# Side-chain chemistry at an antibody interface with MazG

This site on the bacterial nucleoside triphosphate pyrophosphohydrolase MazG posed a problem of mixed chemistry. Its helices and an adjoining loop presented many carboxylates alongside arginines and nonpolar side chains. An antibody Fv had to cover the nonpolar surface while supplying partners for any charges it removed from water.

Target sequence: MWDREQTHESLIRYLEEETGEFIQAVKSRDTENMKEELGDILLQVMFHSQIAKKNGKFTIDDVIDTLVSKLKRRHPHVFAGKKVDSVKEILNNWKEIKKLERRS

Starting Fv: VH: EVTLKESGPALVKPTQTLTLTCTFSGFSSSISQMSFGWIRQPPGKALEWLANIHSNDEEVYNPSLKNRLTISKDTSKNQVVLTMTNMDPVDTATYYCARIKSHGLVVWGQGTMVTVSS VL: DIQMTQSPSSLSASVGDRVTITCLASEDVLGALAWYQQKPGKAPKLLIYAGFILKSGVPSRFSGSGSGTDYTLTISSLQPEDFATYYCQQGFSLRFTFGGGTKVEIK

In silico complex, binder last:
Amino acid sequence: MWDREQTHESLIRYLEEETGEFIQAVKSRDTENMKEELGDILLQVMFHSQIAKKNGKFTIDDVIDTLVSKLKRRHPHVFAGKKVDSVKEILNNWKEIKKLERRS
Amino acid sequence: EVTLKESGPALVKPTQTLTLTCTFSGFSSSISQMSFGWIRQPPGKALEWLANIHSNDEEVYNPSLKNRLTISKDTSKNQVVLTMTNMDPVDTATYYCARIKSHGLVVWGQGTMVTVSS
Amino acid sequence: DIQMTQSPSSLSASVGDRVTITCLASEDVLGALAWYQQKPGKAPKLLIYAGFILKSGVPSRFSGSGSGTDYTLTISSLQPEDFATYYCQQGFSLRFTFGGGTKVEIK
Repeated sequence: MWDREQTHESLIRYLEEETGEFIQAVKSRDTENMKEELGDILLQVMFHSQIAKKNGKFTIDDVIDTLVSKLKRRHPHVFAGKKVDSVKEILNNWKEIKKLERRS
Repeated sequence: EVTLKESGPALVKPTQTLTLTCTFSGFSSSISQMSFGWIRQPPGKALEWLANIHSNDEEVYNPSLKNRLTISKDTSKNQVVLTMTNMDPVDTATYYCARIKSHGLVVWGQGTMVTVSS
Repeated sequence: DIQMTQSPSSLSASVGDRVTITCLASEDVLGALAWYQQKPGKAPKLLIYAGFILKSGVPSRFSGSGSGTDYTLTISSLQPEDFATYYCQQGFSLRFTFGGGTKVEIK
């Protein structure tokens, strides 16, 4: 009954699996699989953000903004006047590119 | 290369218990951190999901077949096992095991045809 | 359980045609949607996961789109080897469910 619907708790298993797969790819020095597994981890970040958005808590944009704010605070000289907008743009566009682009 | 192979009886009599084994072969040393599912397909019909076993050993079953299914891992043999009790002719199907990743079934076995008849 | 309704159940098309197959979920599946190709006598093969991500080795003429409850598989230029049955599957629920399948026949 309670295993019919996905929640943050029920999605934890997928995040653990993808993280474990990445760790194994590192240990086996499988660079191509490492790239794929990092992408699969990002996908789990997106699914959790979508659940949070559906529940009115936060969005993927909020997650990205939190990360960028932390980076600027901890590395002010690296990001002052450099390509900080490029990093945020890349992260923000990840969701948009996946929804809008069908042939990349 | 990663492969899955189903094995078990091709013919089962009504009321008997079916045991199917899925053997994983690949570059990984263990299936303990992997997730697997079983799917069946009656001749000429659509795919039907049966059960999953996840990397954390959680088991999830199709509720229409609850109490008839058991899924397990034998990590020492790199095998996933499905047991289905009280077989009936309507359970005649090709049975597939598959590896679960990214909320999908990324690698499928070739399938094994199981016929249930007297 | 989340019901998956595929349409059409079958279609005929010529080589080079653009083919579109639709999958409707009874509830929002949040993009956890996969597409499979199955040729006669063979196991299904994953084409697309997460609604739009092409599995490695799948030809670029295949694409996935959609969100929420509405998802589409498109074959931009149908090839003779694309004769197969196509299935959608939601993986958002703990309990996976498949669509009824779409048989694509070459004229």

All structures and effects on binding described here were predicted by computation, and none was measured at the bench. The prefixes H: and L: mark the binder's heavy and light chains, and unprefixed residues belong to MazG. Numbering is sequential along each chain and follows no antibody convention. Each step was made on, and compared with, the parent sequence, meaning the best design up to that point.

## The heavy-chain loops and CDR-L3

Step 1, H:p.His54Val/H:p.Arg99Ile, replaced a CDR-H2 histidine resting against Arg13 and Tyr14 and a CDR-H3 arginine paired with Glu21. The variant ranked worse. Its position on the target could not be modelled reliably, so no new contacts could be assigned. Aliphatic side chains plausibly suited this charged surface poorly, although neither edit was tested alone.

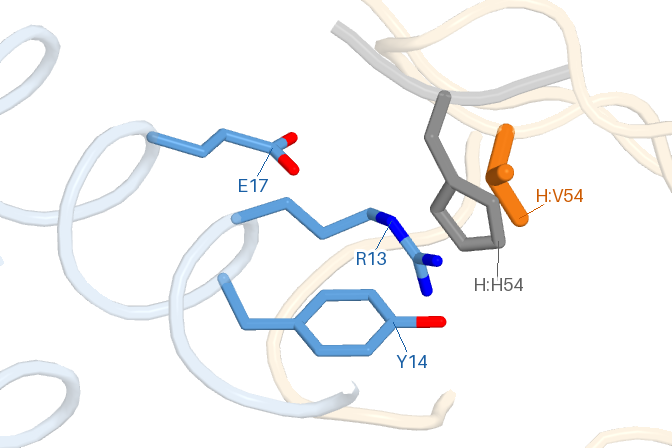
H:p.His54Val is shown near Arg13, Tyr14 and Glu17, with the old side chain gray, the new one orange and target residues blue. Throughout, dashed lines are the polar contacts of just the one model drawn; some don't hold up in repeat predictions, and the text doesn't count them.

In step 2, H:p.His103Val altered a CDR-H3 residue that lay against Tyr14 and Phe47 and hydrogen-bonded to Gln44. The ranking was essentially unchanged. Valine kept both aromatic contacts but lost the hydrogen bond, and light-chain interactions with Gln50 and Gln6 also lapsed. Nonpolar contact may have been the main requirement here.

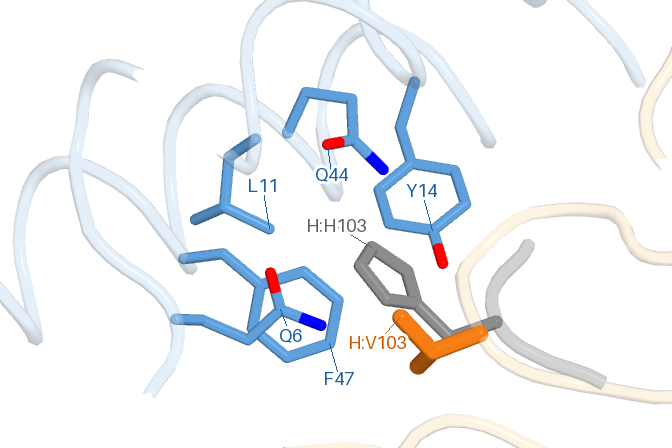
H:p.His103Val is shown with Tyr14, Gln44 and Phe47.

Step 3, L:p.Leu94Met, exchanged a CDR-L3 leucine that contacted Asp3 and Gln6. It was computed to be neutral. Methionine only grazed Gln6 and Arg13, suggesting that the leucine's close fit had contributed little.

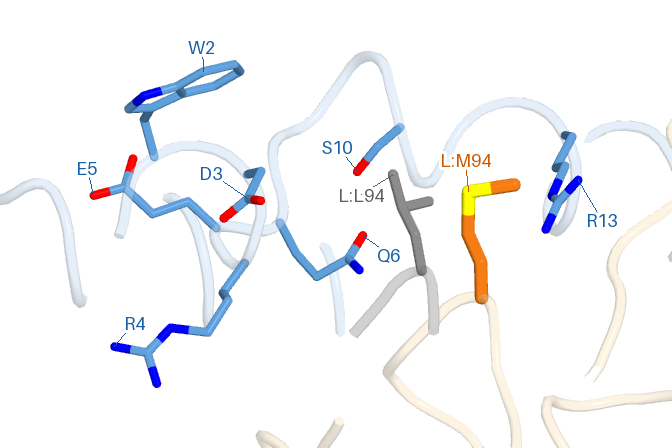
L:p.Leu94Met is shown near Asp3, Gln6 and Arg13.

Step 4 combined H:p.Gln33Leu/H:p.Glu58Tyr/L:p.Leu94Asp. The CDR-H1 glutamine had no stable partner, the CDR-H2 glutamate formed a salt bridge with Arg13, and the leucine contacted Asp3 and Gln6. This variant ranked about level with the parent sequence. The Fv shifted, with H:Leu33 brushing Glu17, H:Tyr58 lying against Arg13 and L:Asp94 pairing with that arginine. One salt bridge may have compensated for the other. The starting Fv remained the parent sequence.

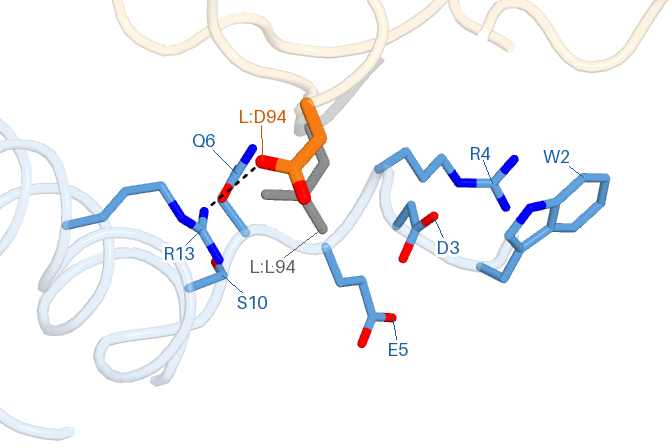
L:p.Leu94Asp is shown with Asp3, Gln6 and Arg13.

Step 5, H:p.Asn56Asp/H:p.Ile100Val, changed a CDR-H2 asparagine in marginal contact with Arg13 and a CDR-H3 isoleucine that skimmed Tyr14 and Glu17. The pair ranked better and was carried forward. H:Asp56 formed a salt bridge with Arg13, while H:Val100 stayed peripheral. H:His54 gained hydrogen bonds to Arg13 and Tyr14, and H:Lys101 paired with Glu21, although hydrogen bonds to Glu17 and Glu18 were lost elsewhere. The added carboxylate offered a plausible explanation, but its effect was not separated from that of the valine.

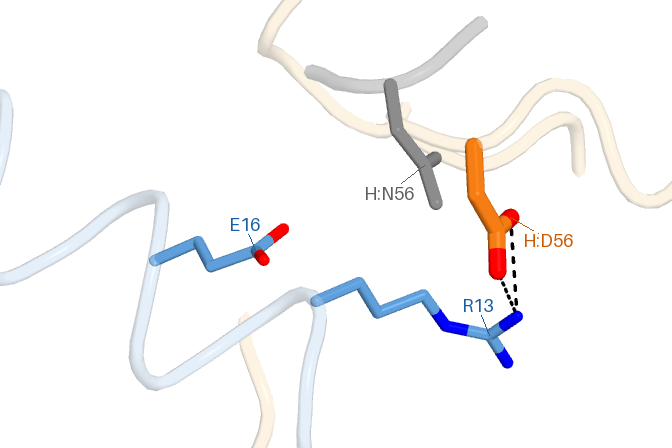
H:p.Asn56Asp is shown beside Arg13 and Glu16.

In step 6, H:p.Ser35Asn lengthened a CDR-H1 residue that now scarcely reached Tyr14 and Glu17. No appreciable change was computed, and the edit was not kept. Asparagine met Tyr14 and hydrogen-bonded to Glu17, but H:Lys101 lost its salt bridge with Asp40, possibly cancelling the gain.

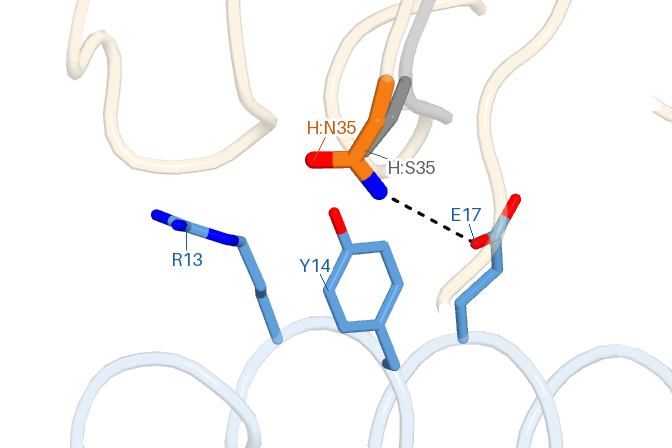
H:p.Ser35Asn is shown with Arg13, Tyr14 and Glu17.

Step 7 was H:p.His54Asp/H:p.Glu58Leu/L:p.Leu94Phe. The histidine had hydrogen-bonded to Arg13 and Tyr14, the glutamate had paired with Arg13, and the leucine had shared a backbone hydrogen bond with Arg4. The combination was computed to be strongly unfavorable. H:Asp54 formed a salt bridge with Arg13 but lacked the bond to Tyr14, and H:Leu58 hardly reached Arg13. L:Phe94 kept the backbone bond and contacted Arg4, Gln6 and Ser10. Disruption of the polar network around Arg13 may have outweighed these additions.

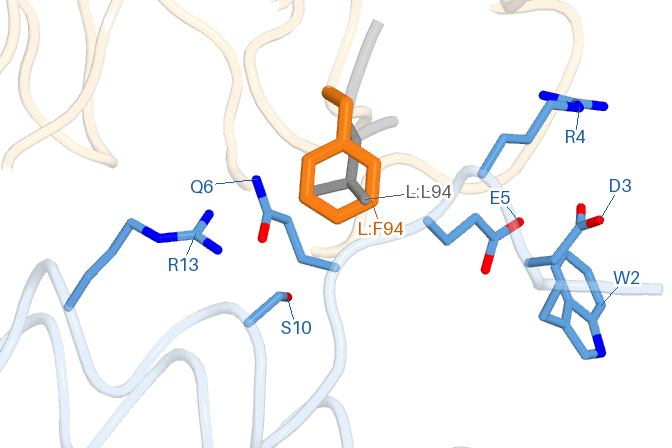
L:p.Leu94Phe is shown near Arg4, Gln6 and Ser10.

## The glutamate-rich helix and the N-terminal loop

Step 8, H:p.Ser29Leu/L:p.Gly91Ser/L:p.Arg95Ser, involved a CDR-H1 serine without a consistent partner and two CDR-L3 residues that lightly touched Gln6 and Asp3, respectively. It was computed to be favorable, and all three edits entered the parent sequence. H:Leu29 settled against Glu17, Gly20 and Glu21, while the new serines made only faint contacts. H:Ser28 engaged Glu21 and Gln24, H:His103 gained contact with Phe47, and H:Lys101 released Glu21. Leucine may have filled the space that glycine left on the helix surface, though the light-chain edits could also have contributed.

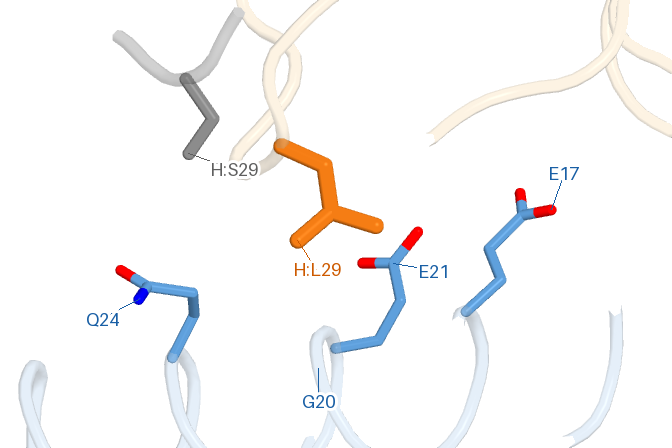
H:p.Ser29Leu is shown with Glu17, Gly20, Glu21 and Gln24.

Step 9 introduced H:p.Leu29Tyr/H:p.Ser102Lys/L:p.Ser93Thr. The leucine had covered Glu17, Gly20 and Glu21, and H:Ser102 in CDR-H3 had sat against Tyr14 and Phe47 while hydrogen-bonding to Gln44. L:Ser93 in CDR-L3 had bonded to Asp3 and the Arg4 backbone. The variant ranked far worse. H:Tyr29 contacted Gln24 instead, and H:Ser28 lost its partners. H:Lys102 lay among Gln6, Leu11, Tyr14 and Phe47, while L:Thr93 touched Arg4 and Glu5 without the serine's bonds. Lost hydrogen bonds and an unpaired charge in largely nonpolar surroundings were both likely costs.

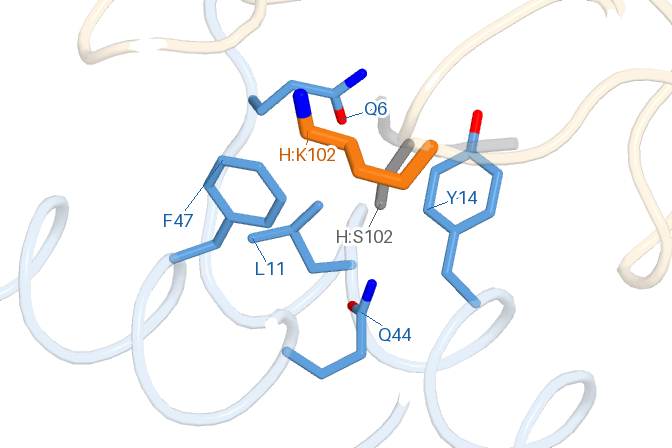
H:p.Ser102Lys is shown among Gln6, Leu11, Tyr14, Gln44 and Phe47.

In step 10, H:p.Met34Lys/H:p.His54Tyr replaced a CDR-H1 methionine that grazed Glu17 and the histidine bonded to Arg13 and Tyr14. The computed effect was unfavorable. H:Lys34 only approached Glu17 and Glu21, and H:Tyr54 rested on Arg13 and Tyr14 without hydrogen bonds. Polar contacts to Glu17 and Glu21 appeared elsewhere, but H:Ser28 disengaged and H:Leu29 left Gly20. The larger ring perhaps could not reproduce the bonding geometry of histidine.

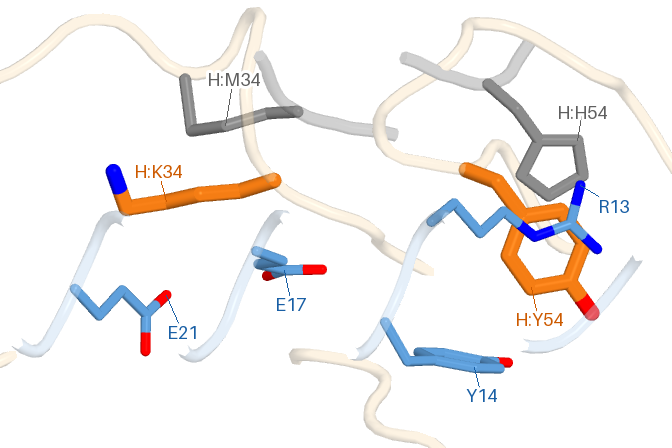
H:p.Met34Lys/H:p.His54Tyr is shown with Arg13, Tyr14, Glu17 and Glu21.

Step 11, H:p.Ser55Trp/L:p.Ser93Tyr, placed aromatic rings at a CDR-H2 serine loosely touching Arg13 and at the serine bonded to Asp3 and Arg4. It ranked much worse than the parent sequence. H:Trp55 contacted Arg13 and Glu16 and bonded to the Arg13 backbone, while H:His54 lost its own bond to that residue. L:Tyr93 lay against Asp3 and Glu5 without hydrogen bonds. The added bulk apparently failed to repay the polar interactions it displaced.

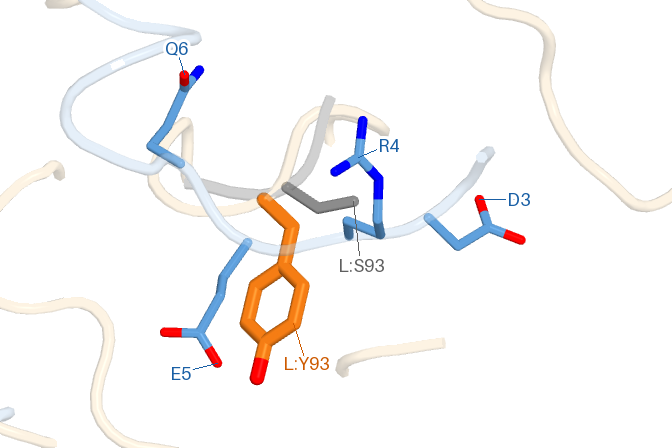
L:p.Ser93Tyr is shown beside Asp3, Arg4, Glu5 and Gln6.

## The Phe47 surface and the acidic flank

In step 12, L:p.Ala32Phe enlarged a CDR-L1 residue that only just reached Phe47. This single edit ranked better and was retained. Phenylalanine contacted Gln6, Leu11 and Phe47, although H:Asp56 fitted less closely against Arg13. The ring probably helped by covering nonpolar surface beyond the reach of a methyl group.

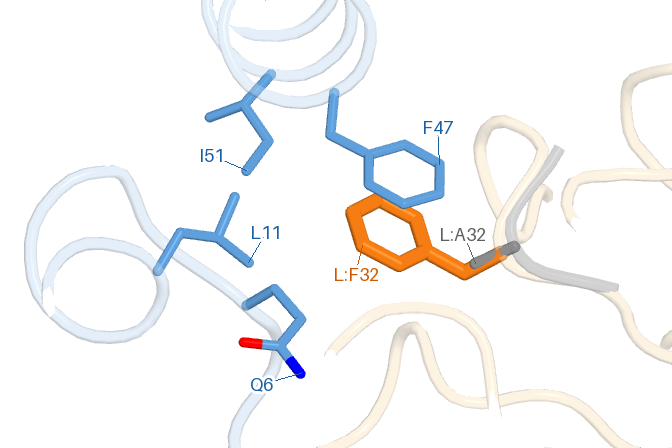
L:p.Ala32Phe is shown with Gln6, Leu11, Phe47 and Ile51.

Step 13, H:p.Ser28Tyr, changed the CDR-H1 serine that hydrogen-bonded to Glu21 and touched Gln24. The ranking held about steady, so serine stayed. Tyrosine kept the Gln24 contact and bonded to Asp30, while H:Lys101 regained Glu21. This appeared to be an even exchange of polar partners.

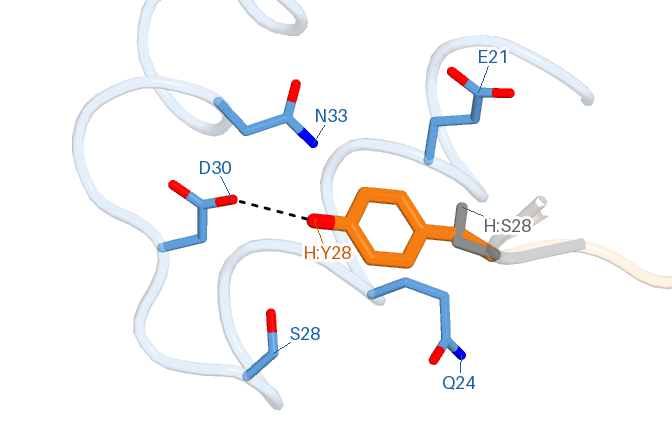
H:p.Ser28Tyr is shown near Glu21, Gln24 and Asp30.

Step 14, H:p.Lys101Val/L:p.Tyr49Trp, replaced a CDR-H3 lysine paired with Glu18 and Asp40 and a framework tyrosine resting on Leu43. The two were computed to be unfavorable together. Valine made only glancing contacts, and tryptophan skimmed Asp40 and Leu43. The light chain gained contacts with Leu100 and Lys54, but L:Ser93 lost its bond to Arg4. Removing a cation from among carboxylates was a likely penalty, though it was not isolated.

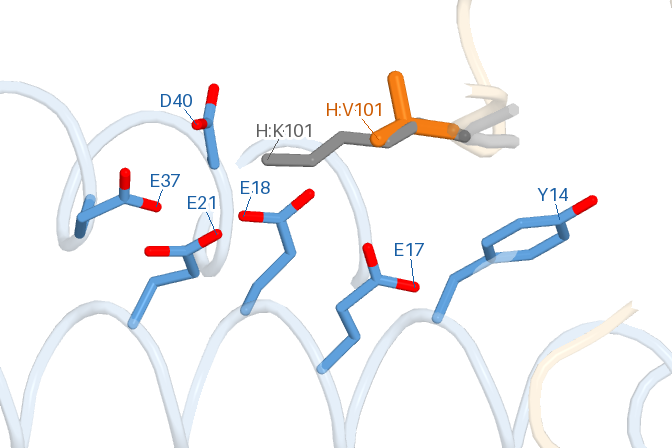
H:p.Lys101Val is shown with Glu17, Glu18, Glu21, Glu37 and Asp40.

Step 15, L:p.Gly31Ala/L:p.Phe32Thr, altered a CDR-L1 glycine that brushed Phe47 and the phenylalanine spanning Gln6, Leu11 and Phe47. The resulting Fv ranked worse. L:Ala31 lightly touched Gln50 and Leu100, and L:Thr32 retained only Phe47. Reduced coverage would agree with step 12, although losing the flexibility of glycine may also have mattered.

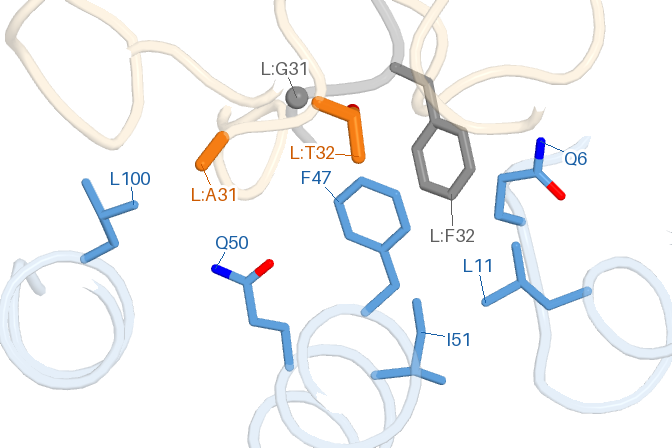
L:p.Gly31Ala/L:p.Phe32Thr is shown with Gln6, Leu11, Phe47, Gln50 and Leu100.

## The interface as a whole

The best design was that of step 12, which ranked far better than the starting Fv in predicted binding. It carried H:p.Ser29Leu/H:p.Asn56Asp/H:p.Ile100Val and L:p.Ala32Phe/L:p.Gly91Ser/L:p.Arg95Ser, and its interface was modelled with confidence.

Final Fv: VH: EVTLKESGPALVKPTQTLTLTCTFSGFSLSISQMSFGWIRQPPGKALEWLANIHSDDEEVYNPSLKNRLTISKDTSKNQVVLTMTNMDPVDTATYYCARVKSHGLVVWGQGTMVTVSS VL: DIQMTQSPSSLSASVGDRVTITCLASEDVLGFLAWYQQKPGKAPKLLIYAGFILKSGVPSRFSGSGSGTDYTLTISSLQPEDFATYYCQQSFSLSFTFGGGTKVEIK

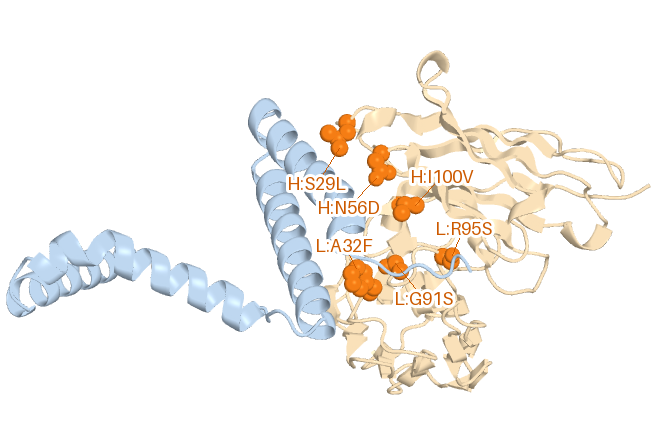
The final complex is shown with MazG pale blue, the Fv pale orange and side chains that differ from the start as orange spheres.

The predictions favored complementary charges across the heavy chain. The carboxylates of H:Asp56 and H:Glu58 faced Arg13, with the latter also reaching Arg4. The cations of H:Arg99 and H:Lys101 met Glu17, Glu18, Glu21 and Asp40 between them.

Nonpolar bulk was favored at particular sites. The clearest case was an aromatic ring at L:32 against Leu11 and Phe47, the only improvement traced to a single edit. Leucine at H:29 over Gly20 belonged to a favorable combination. H:28, H:35, H:103 and L:94 each tolerated a single substitution without benefit.

Elsewhere the predictions favored compact hydrogen-bonding residues: histidine at H:54 for Arg13 and Tyr14, serine at H:102 for Gln44, and serine at L:93 for the Arg4 backbone. Every variant replacing one of these ranked worse, though always with other edits present. With that caveat, the predictions argued against enlarging those serines, exchanging that histidine, putting an unpaired charge beside Phe47, or removing the CDR-H3 cations from the target's acidic face.